The binder covered a mostly helical surface of DarP, a bacterial ribosome maturation protein. A phenylalanine and several leucines formed a greasy patch there, bordered by charged residues, histidines and a short loop.

Target sequence: MRNSAQEHEYDPNFVSKSQQKKAMDRLQAIGEQLAELSANQLKKLPISEELRDALLFLSTLKSNEAKRRHKQLIGKLMRHENEEALLSALNQRQQPNLERQLSLWVERLISQGESAINDTVRQYPAADRHTLRQAVRAAVHEQENTPTDTKAKQRLLTYLREAVLLSQ

Starting binder, an 84-residue minibinder: MEEIIEEVIEELEELLEEIPEDDEDAIELVGILIDILEELLKDPSQAEFFVSYMEMLIDFAKNNDEGDPQILKRALKIVRKLRQ

The predicted pose of the binder on its target:
């Protein structure tokens, strides 16, 4: 029987400028979706008072340049939020069974690898194939070597929550 | 009231010209403060909320080392003139 693929390709110290920009663009896109919500809807989300105030203030701006600057600020503020809780709350508002479906999808990705990755990027255009593959590799490695640890699995699930939200 | 808001805007614009071009964080912050004050000028009755919001933004930048601390301190002094 052929044994597993290479597991040493991980480089935790490397973050390319392209990857840093993609992370910031993703946060800004989520922030722009939050900016479409009403004050009552924002009150129900698990976000800090600082982020809530910034989102509410954005609606008072009329200049496109001022709005663009303020949206960048919102992206910076979002780095300090509980992204997992926020994404779960946003997706559950729109699709009540989504969390269970995504949990099952995570198990598919771990068990089927590249086939499930292909299905995922086809169904969710916001999912980046390379990023998804790295997250899946980490979850497979975690399950094989430290199965009581679920951190890599949770990061994969959080990435799927983002991909679903941004693919709408 | 409106006269004081306009004076604060002018002081922030002068501060903006003094910021070194490589301090992008401070330039961004002071620009945002000016944007906020231009909105306040349209409805000065909201001054307490706008001043508190600007103070929060400056404190956030300070706590995350985003911008020259001396520039941030000057920006805070200028914004707080609206509380007089």
């Amino acid at each position: 029987m052929r044994n597993s693929a290479q597991e040493h390709e991980y480089d935790p110290n490397f973050v390319s400028k392209s990857q840093q920009k993609k992370a910031m663009d993703r946060l800004q896109a989520i922030g722009e979706q939050l900016a479409e919500l009403s004050a009552n809807q924002l009150k129900k989300l698990p976000i800090s008072e600082e982020l809530r105030d910034a989102l509410l203030f954005l609606s008072t701006l009329k200049s496109n340049e001022a709005k663009r600057r303020h949206k960048q600020l919102i992206g910076k503020l979002m780095r300090h939020e509980n992204e997992e809780a926020l994404l779960s709350a946003l997706n559950q508002r729109q699709q009540p069974n989504l969390e269970r479906q995504l949990s099952l999808w995570v198990e598919r990705l771990i068990s089927q690898g590249e086939s499930a990755i292909n299905d995922t990027v086809r169904q969710y255009p916001a999912a980046d194939r390379h990023t998804l593959r790295q997250a899946v590799r980490a979850a497979v490695h975690e399950q094989e070597n430290t199965p009581t640890d679920t951190k890599a699995k949770q990061r994969l699930l959080t990435y799927l929550r983002e991909a679903v939200l941004l693919s709408q | 009231m409106e006269e004081i808001i306009e004076e604060v805007i002018e002081e922030l614009e002068e501060l903006l010209e003094e910021i070194p071009e490589d301090d992008e964080d401070a330039i961004e912050l002071v620009g945002i403060l000016i944007d906020i004050l231009e909105e306040l000028l349209k409805d000065p009755s909201q001054a307490e909320f706008f001043v508190s919001y600007m103070e929060m933004l400056i404190d956030f930048a300070k706590n995350n080392d985003e911008g020259d601390p001396q520039i941030l301190k000057r920006a805070l002094k200028i914004v707080r003139k609206l509380r007089q």

The binder's second helix made salt bridges from Asp25 and Glu28 to target Lys76, and from Asp35 to target Arg69. Its third helix laid a row of aromatic side chains along the target. All structures and effects described here came from computation, and none was measured in an experiment. Each step swapped binder residues in the working design, the best one so far, and was compared with it.

## Step 1: Ile32→Leu

The swap Ile32→Leu was predicted to be harmless but brought no gain. In the second helix, isoleucine had touched target Arg69 and Leu73, whereas leucine kept only Leu73. Small gains and a loss elsewhere may have balanced out, and the working design stayed as it was.

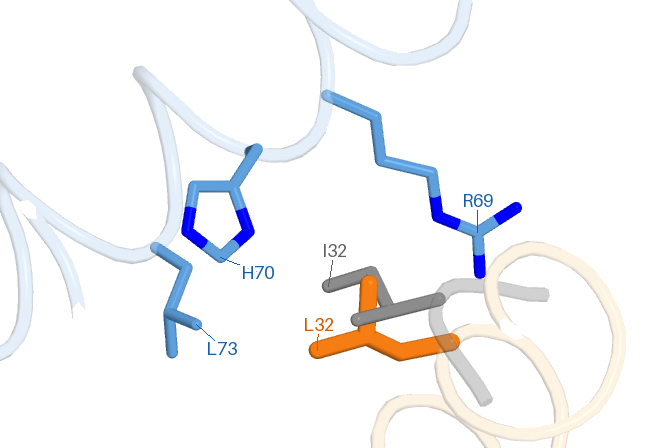
Ile32→Leu near target Arg69, His70 and Leu73, with the old side chain gray, the new one orange and target residues blue. Here and below, any dashes link polar atoms that lie close in one sampled model; the description keeps to bonds found in a majority of the models.

## Step 2: Glu39→Ile

Glu39→Ile was predicted to impair binding. Both side chains, farther along the second helix, rested against Leu61 in the target's loop, so the contacts did not explain the decline. Offering a hydrophobic partner to a leucine was not enough, and glutamate stayed.

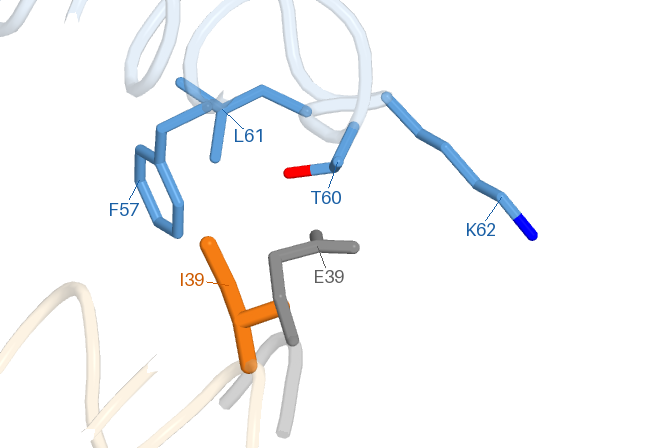
Glu39→Ile beside target Phe57, Thr60, Leu61 and Lys62.

## Step 3: Ile36→Leu/Glu66→Arg

With Ile36→Leu/Glu66→Arg, the predicted effect was strongly negative. Ile36 had leaned on target Phe57, while Glu66, in a binder loop, had grazed target Lys76 and Arg79. The model could not place the variant reliably. Leucine's different branching may have fitted poorly, or arginine may have been repelled by those basic residues. Neither swap was kept.

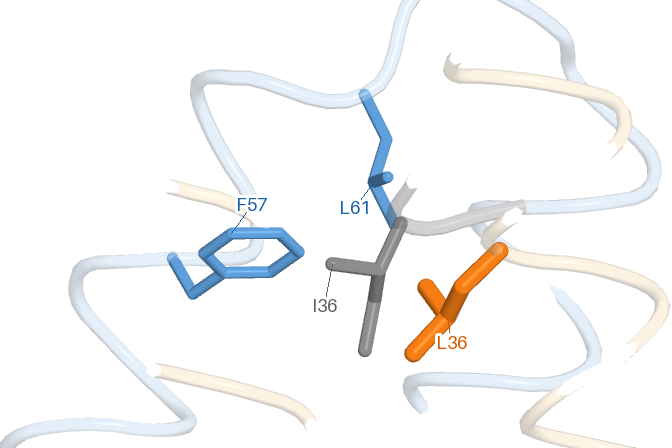
Ile36→Leu next to target Phe57 and Leu61.

## Step 4: Glu28→Arg/Ile32→Phe

Glu28→Arg/Ile32→Phe made the design much less likely to bind, by the model. Glu28 had formed a salt bridge with target Lys76, and Ile32 had fitted against target Arg69 and Leu73. No dependable complex emerged, and the pair was dropped. Charge reversal opposite a lysine and crowding by the new ring were both plausible causes.

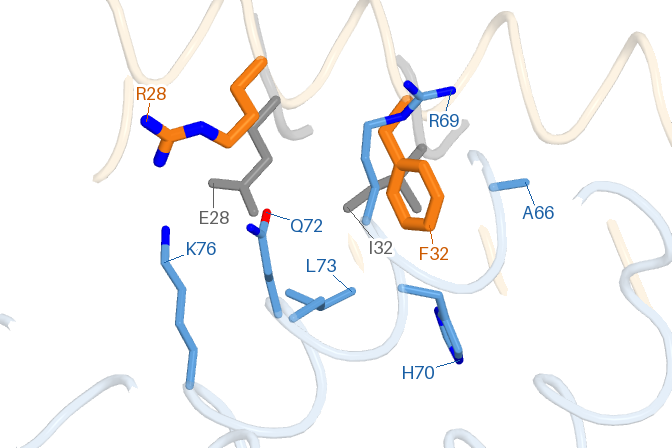
Glu28→Arg/Ile32→Phe with target Arg69, Leu73, Lys76 and their neighbors.

## Step 5: Asp35→Asn/Glu39→Phe

The pair Asp35→Asn/Glu39→Phe was predicted to be very harmful and was discarded. Asp35 had touched target Ala66 and paired with target Arg69, and Glu39 had met target Leu61. The variant's placement was uncertain. Neutral asparagine cannot form a salt bridge, which may have mattered, but a bulky ring arrived beside the target's loop at the same time.

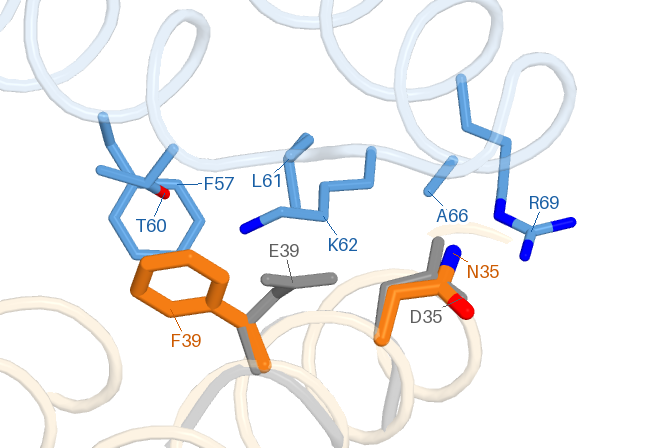
Asp35→Asn/Glu39→Phe laid onto the earlier design's pose, near target Leu61, Ala66 and Arg69.

## Step 6: Phe60→Met/Glu66→His

For Phe60→Met/Glu66→His, the predicted effect was negative. Phe60, in the third helix, had covered target Leu77 and His80; methionine kept Leu77 and reached target Glu50 but left His80. The new histidine found no lasting partner, and binder Asp25 lost its salt bridge to target Lys76. Any of these losses could have contributed, and the pair was set aside.

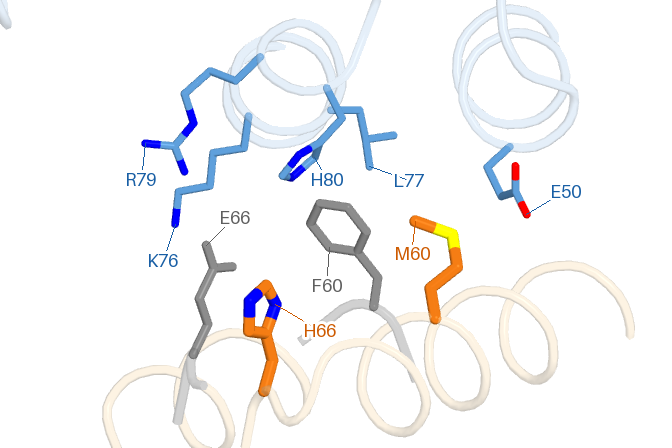
Phe60→Met/Glu66→His among target Glu50, Lys76, Leu77, Arg79 and His80.

## Step 7: Tyr53→Gln/Asn64→His

Tyr53→Gln/Asn64→His was predicted to impair binding severely. In the middle of the third helix, Tyr53 had nestled among target Asp53, Ala54, Phe57 and His70, hydrogen bonding to the last. Asn64 had hydrogen bonded to target His80. The variant had no trustworthy pose and was rejected. Glutamine probably could not fill the ring's space, although the histidine may have shared the blame.

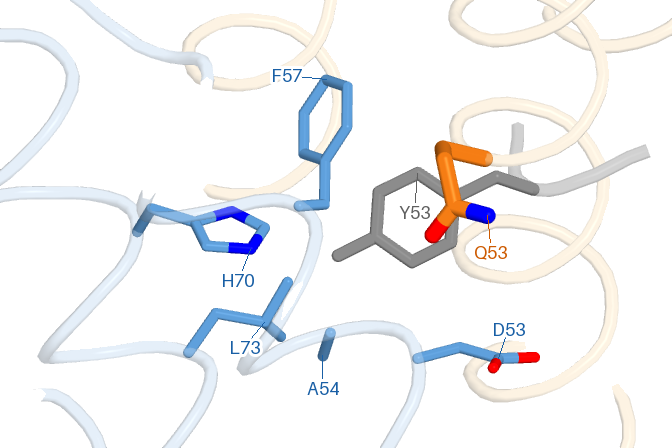
Tyr53→Gln amid target Asp53, Ala54, Phe57, His70 and Leu73.

## Step 8: Ile32→Val/Glu39→Tyr

Ile32→Val/Glu39→Tyr left the design about as likely to bind as before, by the model. Valine kept target Arg69 and traded Leu73 for His70, while tyrosine left target Leu61 for Phe57 and Thr60. A large ring could therefore be accommodated at binder position 39, at least alongside this valine. The working design remained the starting one.

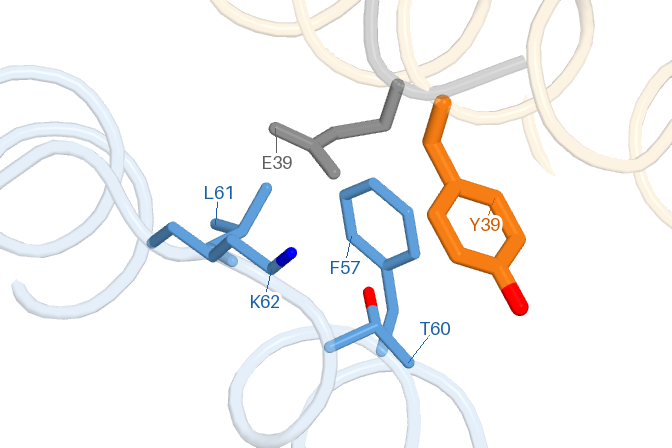
Glu39→Tyr near target Phe57, Thr60, Leu61 and Lys62.

## Step 9: Met56→Ala/Phe60→Asn

Met56→Ala/Phe60→Asn was predicted to be harmful. Met56 had reached from the third helix to target Glu50, but alanine held no consistent contact. Asparagine only brushed target Leu77, where phenylalanine had covered both it and His80. Shrinking both side chains presumably left this end of the interface underfilled, and the swaps were abandoned.

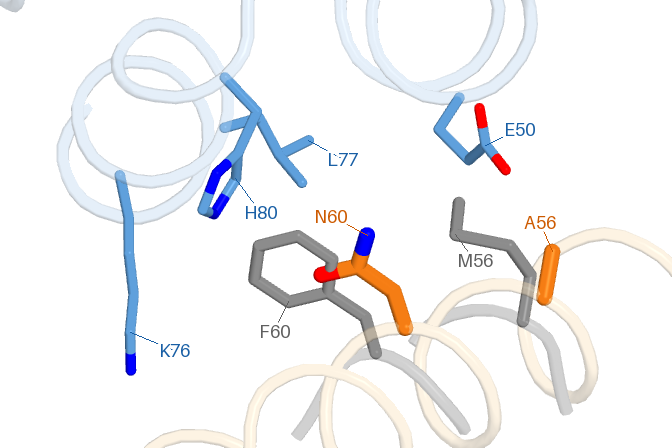
Met56→Ala/Phe60→Asn opposite target Glu50, Lys76, Leu77 and His80.

## Step 10: Glu39→Asp

Glu39→Asp was predicted to improve binding. Glutamate had simply rested on target Leu61. Aspartate kept that contact, added target Lys62 and hydrogen bonded to the backbone of target Lys62 and Ser63. Binder Lys42 also reached target Lys62. Being one carbon shorter, aspartate apparently held its carboxylate at a suitable distance from the loop's backbone amides. This variant became the working design.

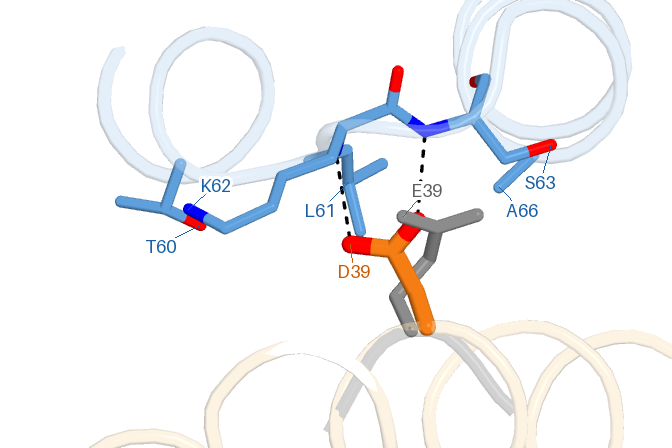
Glu39→Asp beside target Leu61, Lys62 and Ser63, with the old binder laid onto the new pose.

## Step 11: Tyr53→Phe

The predicted effect of Tyr53→Phe was negative. The ring still sat against target Ala54, Phe57 and His70, but without a hydroxyl it could not hydrogen bond to His70. That loss was the likeliest cost in this setting, and the working design kept its tyrosine.

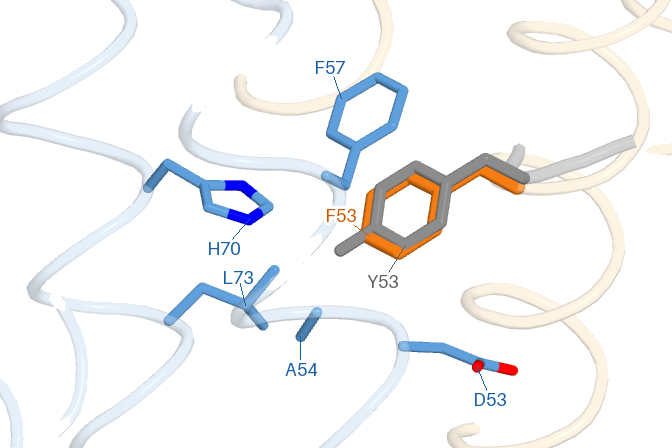
Tyr53→Phe surrounded by target Asp53, Ala54, Phe57, His70 and Leu73.

## Step 12: Phe60→His

Phe60→His was predicted to be neutral and was not adopted. In the working design, phenylalanine lay against target Glu50, Leu77 and His80, and histidine preserved all of these contacts. Set beside the methionine and asparagine variants, this suggested that a flat ring mattered more here than strong hydrophobicity.

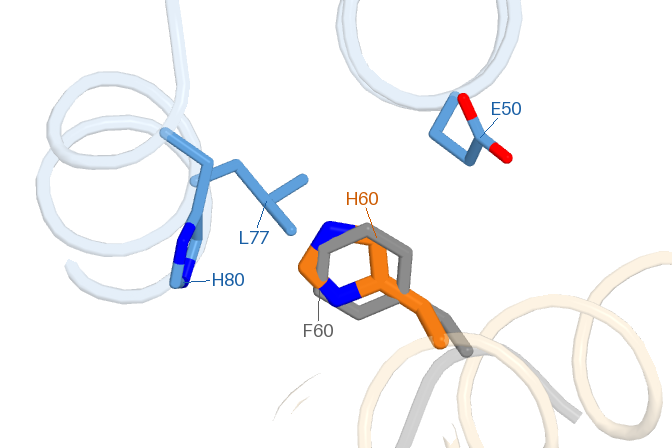
Phe60→His against target Glu50, Leu77 and His80.

## Step 13: Phe49→Tyr/Tyr53→Phe

Together, Phe49→Tyr/Tyr53→Phe were predicted to be helpful, and both entered the working design. Tyr49, in the third helix, kept the old ring's contacts with target Phe57 and Thr60. Phe53 again lacked the hydrogen bond to target His70, while binder Phe50 gained target Leu61.

Since Tyr53→Phe alone had lost ground on the same background, Tyr49 made the difference, though the contacts did not clearly show how. It was never tested alone, so its benefit might have depended on Phe53.

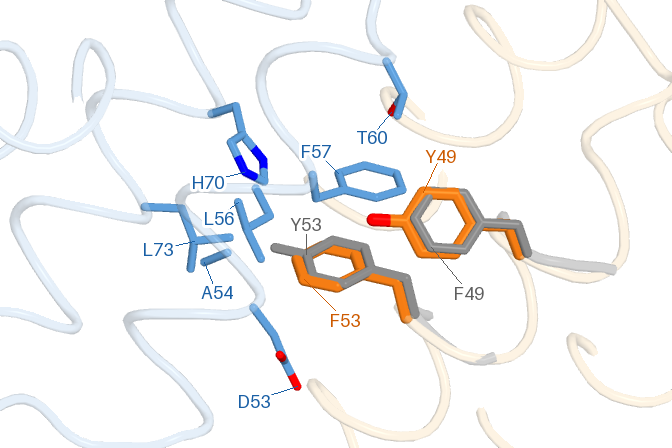
Phe49→Tyr/Tyr53→Phe with target Ala54, Phe57, Thr60, His70 and nearby residues.

## Step 14: Asp39→Ala/Asp43→Asn

After Asp39→Ala/Asp43→Asn, the design was far less likely to bind, by the model. Alanine gave up the hydrogen bonds to the backbone of target Lys62 and Ser63 and touched only target Phe57. Asp43, in a binder loop, had contacted target Lys62, but asparagine did not. The binder shifted, and its Tyr49 and Phe50 left target Thr60. The acids had probably helped anchor it to the target's loop, and both were retained.

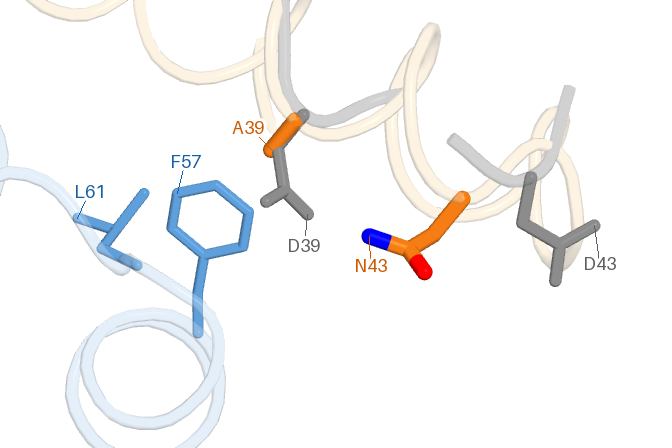
Asp39→Ala/Asp43→Asn near target Phe57 and Leu61, with the old binder laid onto the new pose.

## Step 15: Glu28→Lys/Ile36→Leu

Glu28→Lys/Ile36→Leu had a strongly negative predicted effect and was not kept. The binder's salt bridge from Glu28 to target Lys76 became impossible, and the side chain facing target Phe57 changed shape. The model found no convincing arrangement. This echoed steps 3 and 4, but neither charge reversal at position 28 nor leucine at 36 was ever isolated.

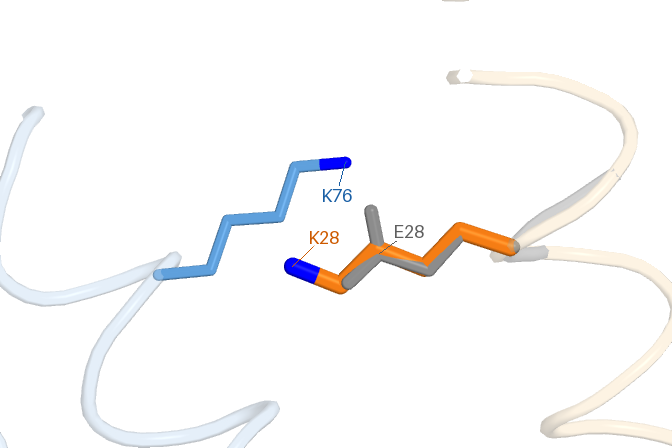
Glu28→Lys opposite target Lys76, with the variant laid onto the earlier design's pose.

## Step 16: Tyr49→Val/Phe60→Leu

Tyr49→Val/Phe60→Leu was predicted to be highly harmful. Tyr49 had covered target Phe57 and Thr60, and Phe60 had covered target Glu50, Leu77 and His80. Without these rings, the binder could not be positioned with confidence. The smaller aliphatic side chains may have lacked the necessary reach and flat surface, so both rings stayed.

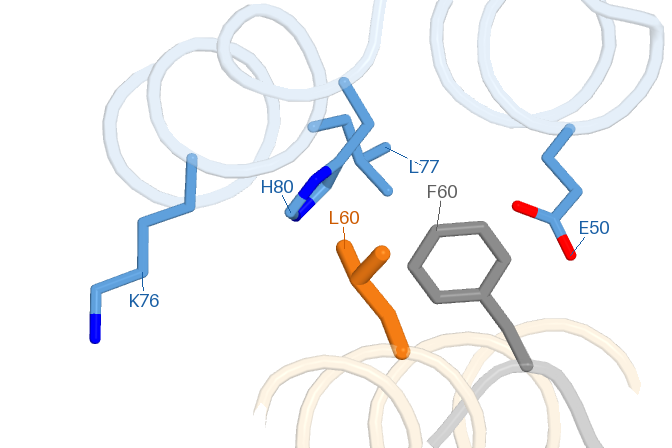
Phe60→Leu facing target Glu50, Lys76, Leu77 and His80.

## Step 17: Phe50→Tyr/Lys62→Leu

The swaps Phe50→Tyr/Lys62→Leu were predicted to improve binding and were carried forward. Like the phenylalanine, Tyr50 lay against target Phe57 and Leu61, but it also hydrogen bonded to target Lys62 and the backbone of target Thr60. Target Lys62 further gained a salt bridge from binder Asp39 and a hydrogen bond from binder Gln46.

The binder's own residue 62, in the third helix, had no stable target contact before or after. The new hydroxyl was thus the more obvious explanation, although an indirect effect of the leucine could not be excluded.

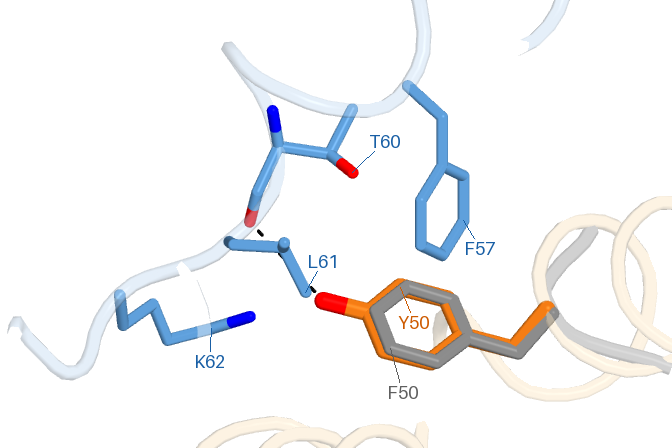
Phe50→Tyr beside target Phe57, Thr60, Leu61 and Lys62.

## The resulting design

The best design overall came from step 17 and carried Glu39→Asp/Phe49→Tyr/Phe50→Tyr/Tyr53→Phe/Lys62→Leu. It was predicted to bind far better than the starting binder, with a confidently modelled interface.

Final sequence: MEEIIEEVIEELEELLEEIPEDDEDAIELVGILIDILEDLLKDPSQAEYYVSFMEMLIDFALNNDEGDPQILKRALKIVRKLRQ

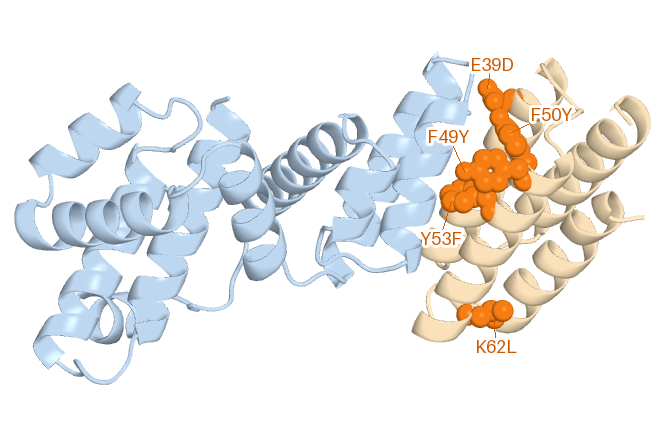
The final complex, with the target pale blue, the binder pale orange and side chains that differ from the start as orange spheres.

## What this target wants

The predictions favored aromatic rings at binder positions 49, 50 and 53 around target Phe57, with isoleucine at 36 alongside. Tyrosine was preferred at 49 and 50, while phenylalanine at 53 was favorable only in company with Tyr49. Position 60 suited phenylalanine or histidine against target Leu77 and His80, and position 32 tolerated medium-sized aliphatic side chains.

Around this core, the model favored aspartate at binder position 39, bonded to the backbone of the target's loop. It also supported keeping the acids at 25 and 28 opposite target Lys76, at 35 opposite target Arg69 and at 43 near target Lys62.

The predictions argued against isoleucine at 39 and, less certainly because the swaps came in pairs, against positive charge near target Lys76, leucine at 36, phenylalanine at 32, neutralizing the interface aspartates or replacing the third helix's rings with nonaromatic side chains.